# A nanobody against a Bacteroidota thioesterase domain

The target, a thioesterase domain-containing protein from Bacteroidota: MKNHFKKLEEMYLKANINSIVFDSSTILIKEGEAKISLNVSEKYFHALGAIHGCVYFKLLDDAAYFSVSSIVKDYFILTTSFQINILKPVKRGQIHAIGKVKFSSKNLFTAQSSLFNEQGVEVAFGTGNFVLSKSELTKNIGY

The starting nanobody: QVQLQESGGGLVQPGGSLRLSCAASGTTLSYKDLGWYRQAPGKERELVASIGTFGIAYYAESVEGRFTISRDNVKNTLYLQMNSLKPEDTAMYYCRDYNTGSWGQGTQVTVSS

In silico complex, binder last:
Amino acid sequence: MKNHFKKLEEMYLKANINSIVFDSSTILIKEGEAKISLNVSEKYFHALGAIHGCVYFKLLDDAAYFSVSSIVKDYFILTTSFQINILKPVKRGQIHAIGKVKFSSKNLFTAQSSLFNEQGVEVAFGTGNFVLSKSELTKNIGY
Amino acid sequence: QVQLQESGGGLVQPGGSLRLSCAASGTTLSYKDLGWYRQAPGKERELVASIGTFGIAYYAESVEGRFTISRDNVKNTLYLQMNSLKPEDTAMYYCRDYNTGSWGQGTQVTVSS
């Protein structure tokens, strides 16, 4: 019925953090790549009126994560480290995170991601490391 | 003085291909945030594609799947490969260095039977 990519997209959108907190999120997955979009809202702002650093991290980690998960059947993966570089503030518009697998082995994976604003400017980027877990991808977690 | 020079435009039939180049002088394009924009007569300049630090690209929805942005660090040149061209792709195409805010002079692309 639904392929692995569509199941991952549904799992992402059903997770409470995305359905409740980042509720304008969209996700599109293809082999080795994920694209996530979010509409900027004042609810994401720090005191100076721009998106909080955690929003950058969340989008970059998710895009990198799902780029890896797209090539990993049957099992959940885990982020073990993620390094980000925030380049520019974001105050409005739609932002897009794109993640791509960089290195893949049996149990270890590396991916990179970039975050673009609606003008096409790269506002942040990052690199993450991921490991295979023994937790299965099942309908109980939205897969 | 940073200067950007586009080339590779021209007249092409629908379905055809063109490769645009943007050569830079006075700066290096390595690891820079770079983009291609286009402006049709009577319209505002719009984003076509961007390429970031890791070489990850972002595309406008209207060109995704048909256009490819890339960078050659040895030649210090930004490229836009345009395939499956349509009449609505007709525009003046500009490259931009987001770090300096610089624009090129533009190269015309015309897609016409």

The site was a set of target strands bearing His96, Ile98, Gln112 to Ser114, Phe116 and Phe125, beside a loop running from Gln119 to Glu122. All structures and binding effects here were computed, not measured, and may be mistaken.

Numbering is sequential along each chain, rather than by an antibody scheme. Mutated residues always belong to the nanobody, and the partners they touch to the target.

## 1. S50L and Y58V

We began in CDR2, where Ser50 touched the target's Phe116 and hydrogen-bonded to the Gly120 backbone. Tyr58 hydrogen-bonded to His96 and lay against Ile98, Phe116 and Gly120. The variant was far inferior to the starting design by the score. It had no reliable pose, perhaps because neither new side chain could hydrogen-bond.

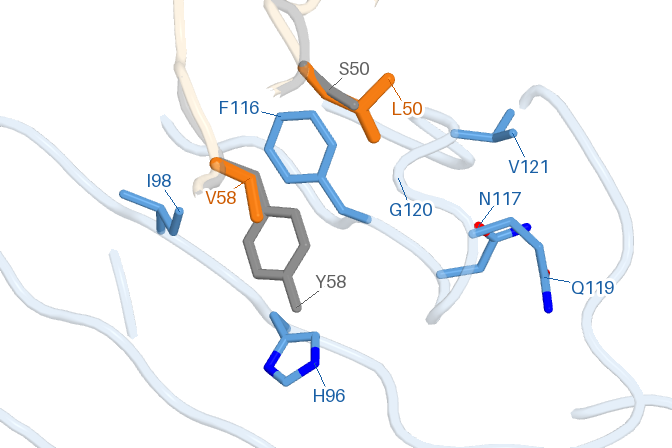
Y58V and S50L overlaid on the earlier pose near the target's His96, Phe116 and Gly120, with old side chains gray, new ones orange and target residues blue. Dashes in these pictures mark polar contacts in a single prediction; the text counts only contacts that most of the models share.

## 2. F54R and Y58L

Phe54, also in CDR2, rested on the target's Gln112, Phe125 and Gly126, while Tyr58 held His96. Replacing both rings brought a large predicted loss. The pose became uncertain, and either mutation could have been responsible.

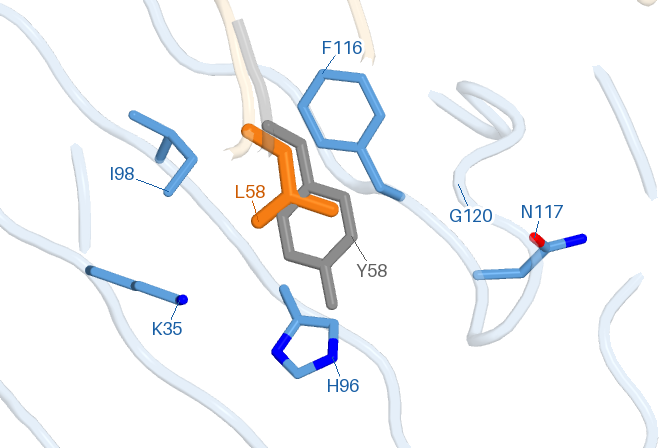
Y58L beside the target's His96, Ile98 and Phe116.

## 3. S50T and I56Y

Ser50 sat against the target's Gly120, and CDR2's Ile56 covered Ile98 and Gln112 to Ser114. This pair was expected to make a much weaker binder. No convincing placement emerged; both residues grew, so crowding was plausible.

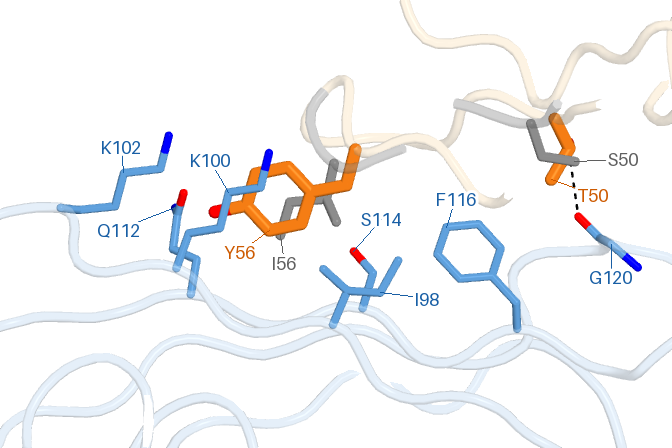
I56Y and S50T near the target's Ile98, Ser114 and Gly120.

## 4. Y58L

Here leucine alone replaced Tyr58, the partner of the target's His96, Ile98, Phe116 and Gly120. The modelled interface deteriorated sharply. With no dependable pose left, this design apparently needed the tyrosine's ring or hydroxyl.

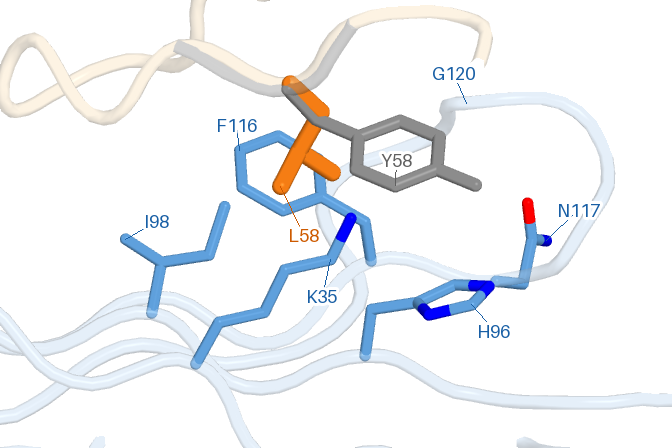
Y58L overlaid on the earlier pose, by the target's His96, Ile98 and Phe116.

## 5. T53S

Thr53 in CDR2 hydrogen-bonded to the target's Glu122 through both backbone and side chain, and touched Phe125. Serine left the prediction essentially unchanged, and was not kept. It retained the hydrogen bonds but lost Phe125, suggesting that threonine's methyl group mattered little.

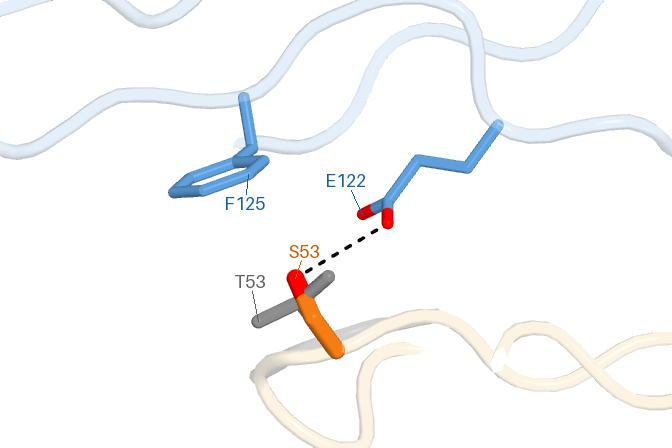
T53S with the target's Glu122 and Phe125.

## 6. S50V, A57M and Y58R

Ser50 and Tyr58 bonded to the target's Gly120 and His96 respectively, while Ala57 only grazed Ile98 and Phe116. Together, the mutations were predicted to destabilize the complex greatly. The binder found no clear position, possibly because it lost a hydroxyl and brought charge to a greasy patch.

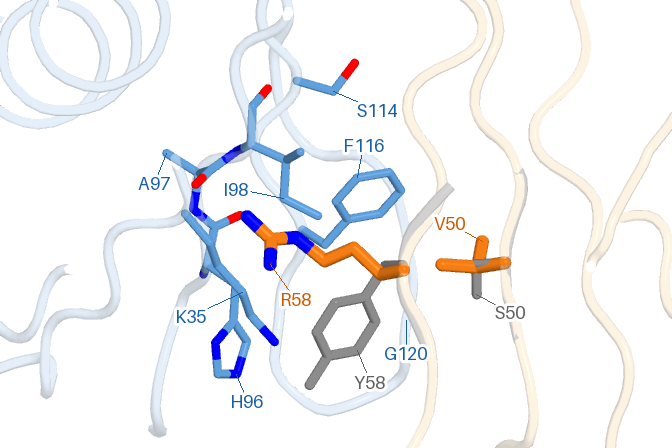
Y58R and S50V overlaid on the earlier pose, near the target's His96, Ile98 and Phe116.

## 7. D33G, G52R and Y98W

CDR1's Asp33 touched the target's Val121 and hydrogen-bonded to the Glu122 backbone. CDR2's Gly52 skimmed Phe116 and Glu122, and CDR3's Tyr98 leaned on Gly120 and Val121. The result was a heavy predicted loss. The pose was unresolved; arginine may not have fitted where glycine had been.

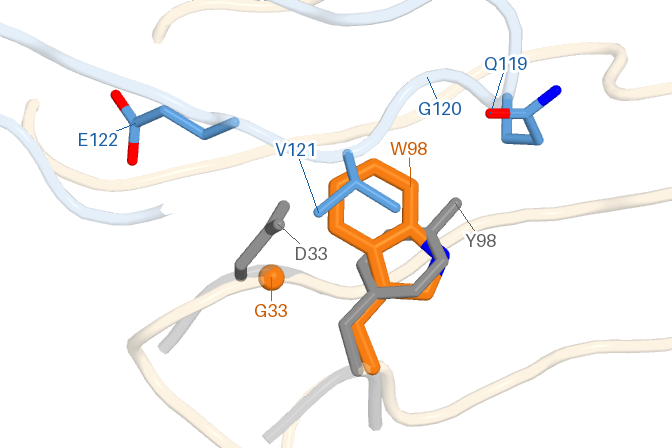
Y98W and D33G along the target's Gln119 to Glu122 loop.

## 8. D33A

This mutation removed only the carboxylate of Asp33, which lay against the target's Val121 and Glu122. The variant was superior by the score and became the best design so far. Ala33 merely brushed Glu122. Separating two negative charges probably outweighed the lost hydrogen bond.

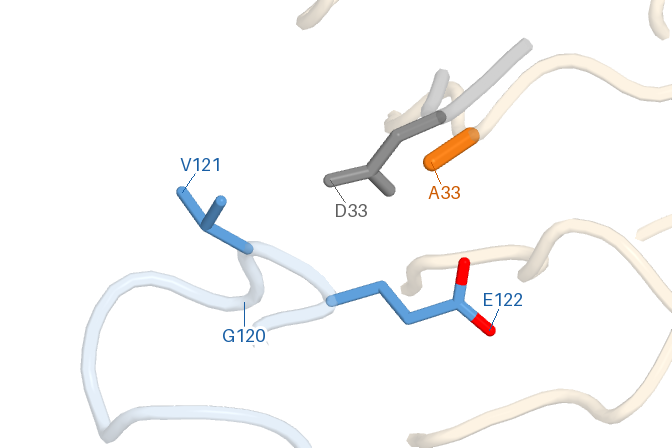
D33A beside the target's Val121 and Glu122.

## 9. G52D, F54M and Y98D

Gly52 lay near the target's Glu122, Phe54 rested on Phe125, and Tyr98 now hydrogen-bonded to the Gly120 backbone. Against the Ala33 design, a far weaker binder was expected. No trustworthy pose appeared, and the aspartates may have restored repulsion near Glu122.

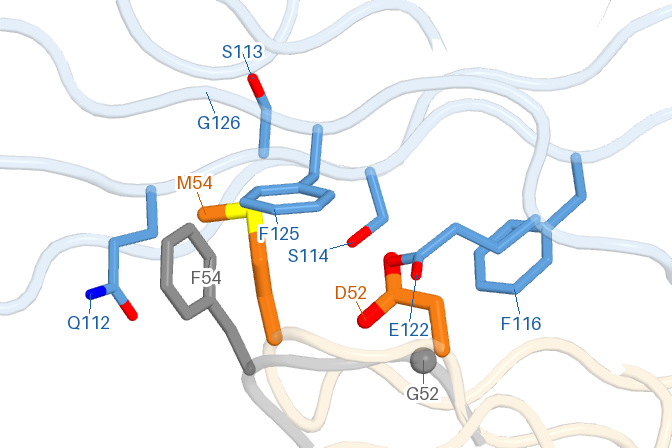
F54M and G52D overlaid on the earlier pose, near the target's Glu122 and Phe125.

## 10. A33H, T53I and Y58N

Ala33 brushed the target's Glu122, Thr53 hydrogen-bonded to it, and Tyr58 spanned His96, Ile98 and Phe116. By the score, this variant was greatly inferior. Its placement was uncertain. Isoleucine lacked the hydroxyl for Glu122, though that was only one possible cause.

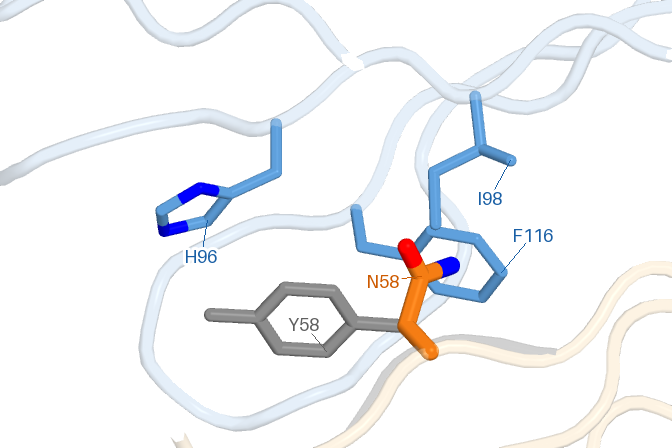
Y58N overlaid on the earlier pose, by the target's His96, Ile98 and Phe116.

## 11. Y31N and Y58L

Tyr31 in CDR1 had no lasting target contact, whereas Tyr58 still hydrogen-bonded to His96. The modelled interface improved, and both mutations were carried forward. Leu58 packed against His96, Ile98 and Phe116 without that bond, and Asn31 made no consistent contact.

Remember that Y58L alone had fared badly. Ala33, Asn31 or both apparently changed what position 58 could accept, although the contacts did not show how.

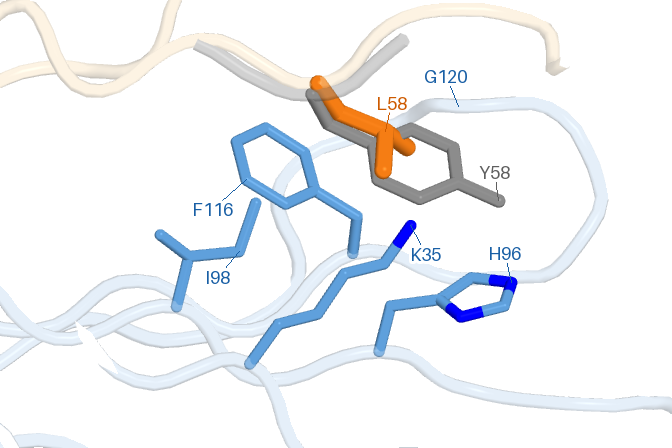
Y58L against the target's His96, Ile98 and Phe116.

## 12. I56L, L58Q and Y98F

Ile56 covered the target's strands, now including Lys100, Leu58 sat on Ile98 and Phe116, and Tyr98 bonded to Gly120. These modest-looking changes gave a large predicted loss. No pose was well supported. Altered branching, added polarity or the missing hydroxyl could each have contributed.

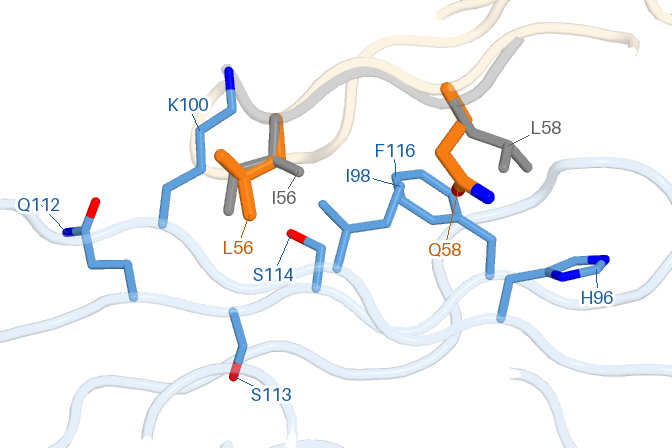
I56L and L58Q overlaid on the earlier pose, near the target's Ile98, Ser114 and Phe116.

## 13. T53S, F54L and A57T

Thr53 held the target's Glu122, Phe54 touched Gln112, Phe125 and Gly126, and Ala57 just reached Ile98. The trio was predicted to stabilize the complex, and became the best design so far.

Ser53 kept its bonds to Glu122 and touched Phe125, Leu54 retained Gln112 and Phe125, and Thr57 stayed peripheral. Contacts with Gly126 and, from Ile56, with Lys100 disappeared. T53S had been neutral earlier, hinting at the other two, but the contacts did not explain the gain.

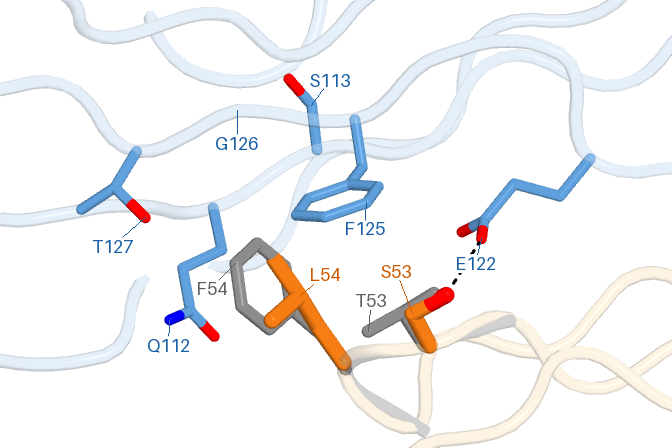
F54L and T53S near the target's Gln112, Glu122 and Phe125.

## 14. S53R and L58K

Ser53 hydrogen-bonded to the target's Glu122, and Leu58 covered His96, Ile98 and Phe116. This variant was expected to bind much more weakly. It settled into no clear pose. Arginine may have been too long, and lysine may have been repelled by the target's Lys35.

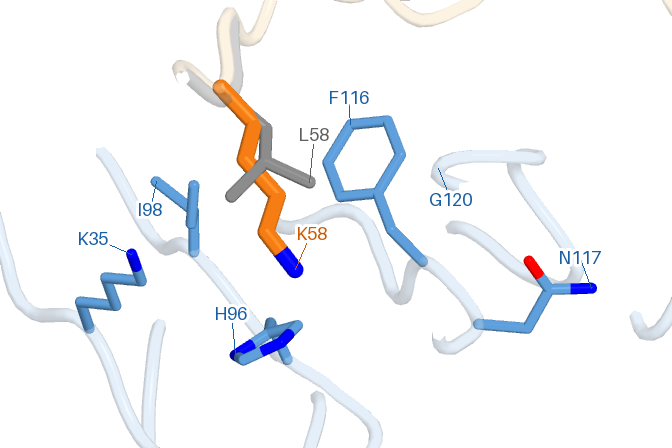
L58K overlaid on the earlier pose, near the target's Lys35, His96 and Phe116.

## 15. G52N, L54F and I56G

Gly52 skimmed the target's Phe116 and Glu122, Leu54 touched Gln112 and Phe125, and Ile56 lay across Ile98 and Gln112 to Ser114. The modelled interface deteriorated severely, leaving no credible pose. Phenylalanine had served before, so suspicion fell on crowding at 52 or the emptied space at 56.

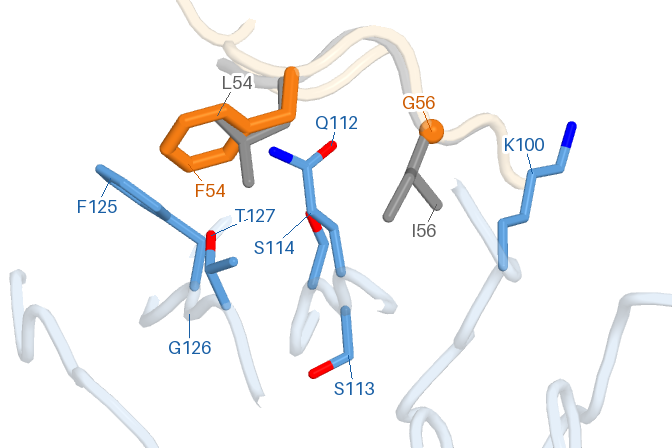
L54F and I56G overlaid on the earlier pose, near the target's Gln112, Ser114 and Phe125.

## 16. A33R and L54M

Ala33 now packed against the target's Glu122, and Leu54 against Gln112 and Phe125. The predicted loss was large. Arg33 hydrogen-bonded to the Glu122 backbone but formed no salt bridge, and Met54 kept leucine's partners. Meanwhile, Ser53 lost Phe125 and Tyr98 stopped packing against Gly120, suggesting that the longer side chains disturbed the fit.

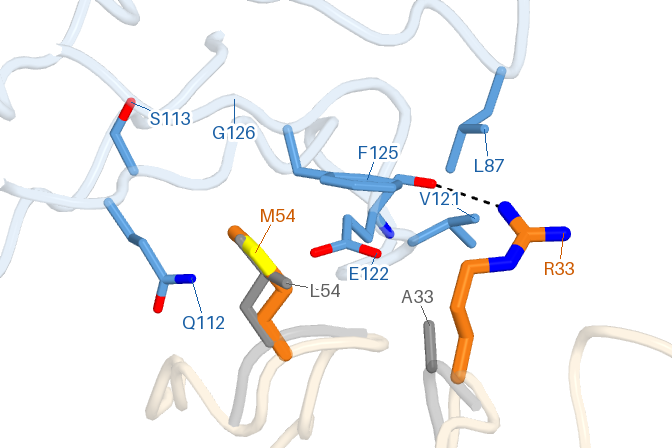
L54M and A33R near the target's Gln112, Glu122 and Phe125.

## 17. I56F and Y98S

Ile56 sat on the target's strands, while Tyr98 bonded to Gly120 and touched Val121. The pair was predicted to destabilize the complex markedly.

Phe56 additionally reached Gly99, Lys100 and Phe116, the binder's Ser50 packed against Gly120, and its Glu64 formed a salt bridge with Lys35. However, Ser98 kept only Val121, and Ala33 lost Glu122. The added contacts seemingly could not make up for a looser hold on the loop.

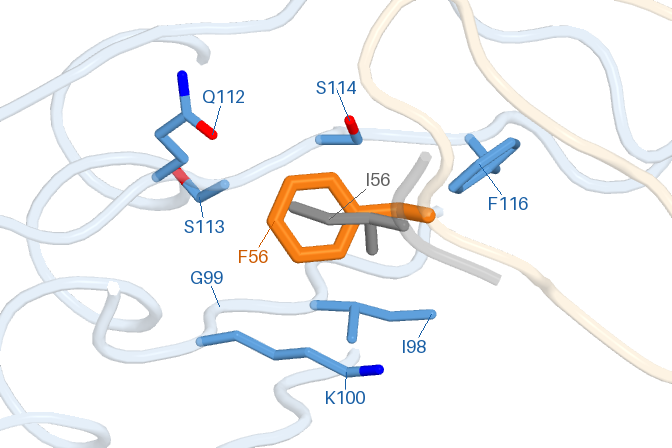
I56F over the target's Ile98, Lys100, Ser114 and Phe116.

## 18. L58D and R96K

Leu58 rested on the target's His96, Ile98 and Phe116, while the binder's Arg96 in CDR3 grazed Val121. The variant was far inferior by the score. Asp58 kept those partners, adding a salt bridge to Lys35 and a hydrogen bond to His96, while Lys96 made no stable contact. Burying a charge against hydrophobic residues may have been costly, though R96K could also have contributed.

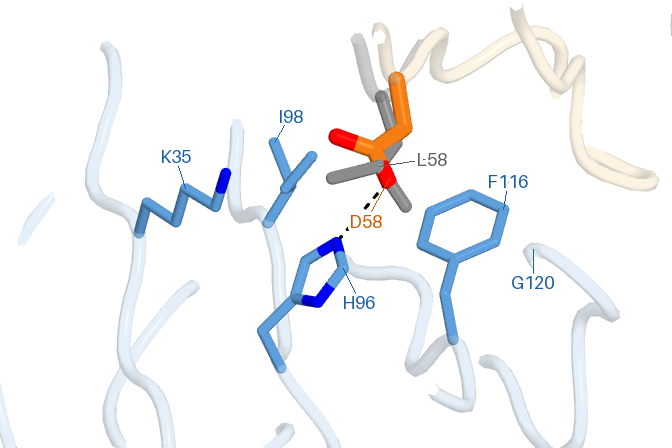
L58D among the target's Lys35, His96, Ile98 and Phe116.

## What this target wants from a binder

The best design overall was variant 13, carrying Y31N, D33A, T53S, F54L, A57T and Y58L. It was far superior to the start by the score, with a confidently modelled interface.

Its sequence: QVQLQESGGGLVQPGGSLRLSCAASGTTLSNKALGWYRQAPGKERELVASIGSLGITLYAESVEGRFTISRDNVKNTLYLQMNSLKPEDTAMYYCRDYNTGSWGQGTQVTVSS

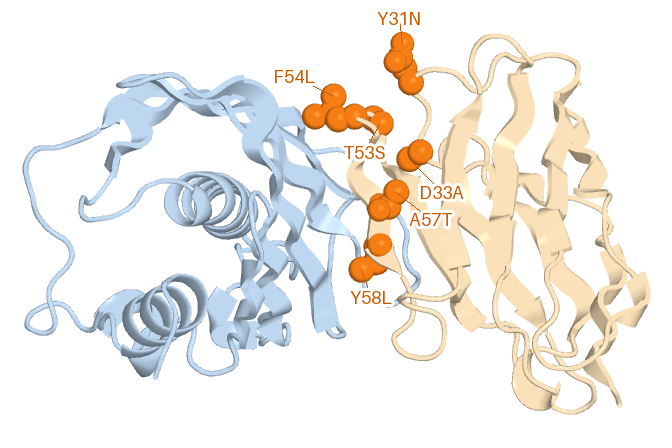
The final complex, with the target pale blue, the binder pale orange and side chains that differ from the start as orange spheres.

The predictions favored medium-sized hydrophobic side chains over the target's strands: Leu54 on Gln112 and Phe125, Ile56 on Ile98 and Gln112 to Ser114, and Leu58 on His96, Ile98 and Phe116. The leucine at 58, however, succeeded only alongside Ala33 and Asn31.

At the target's loop, they favored hydroxyl groups. The binder's Tyr37 bonded to the Gln119 backbone, Ser50 and Tyr98 to the Gly120 backbone, and serine or threonine at 53 to Glu122, while framework Leu47 packed against Gly120. Position 33 did best small and uncharged, the only gain traced to a single mutation.

The predictions argued against an acid at 33, charge at 58, bulk at 33, 50, 52 or 53, and replacing Ile56 or Tyr98. Most of those warnings came from combined mutations, so they remained tentative. Even a new salt bridge was no guarantee of a predicted gain.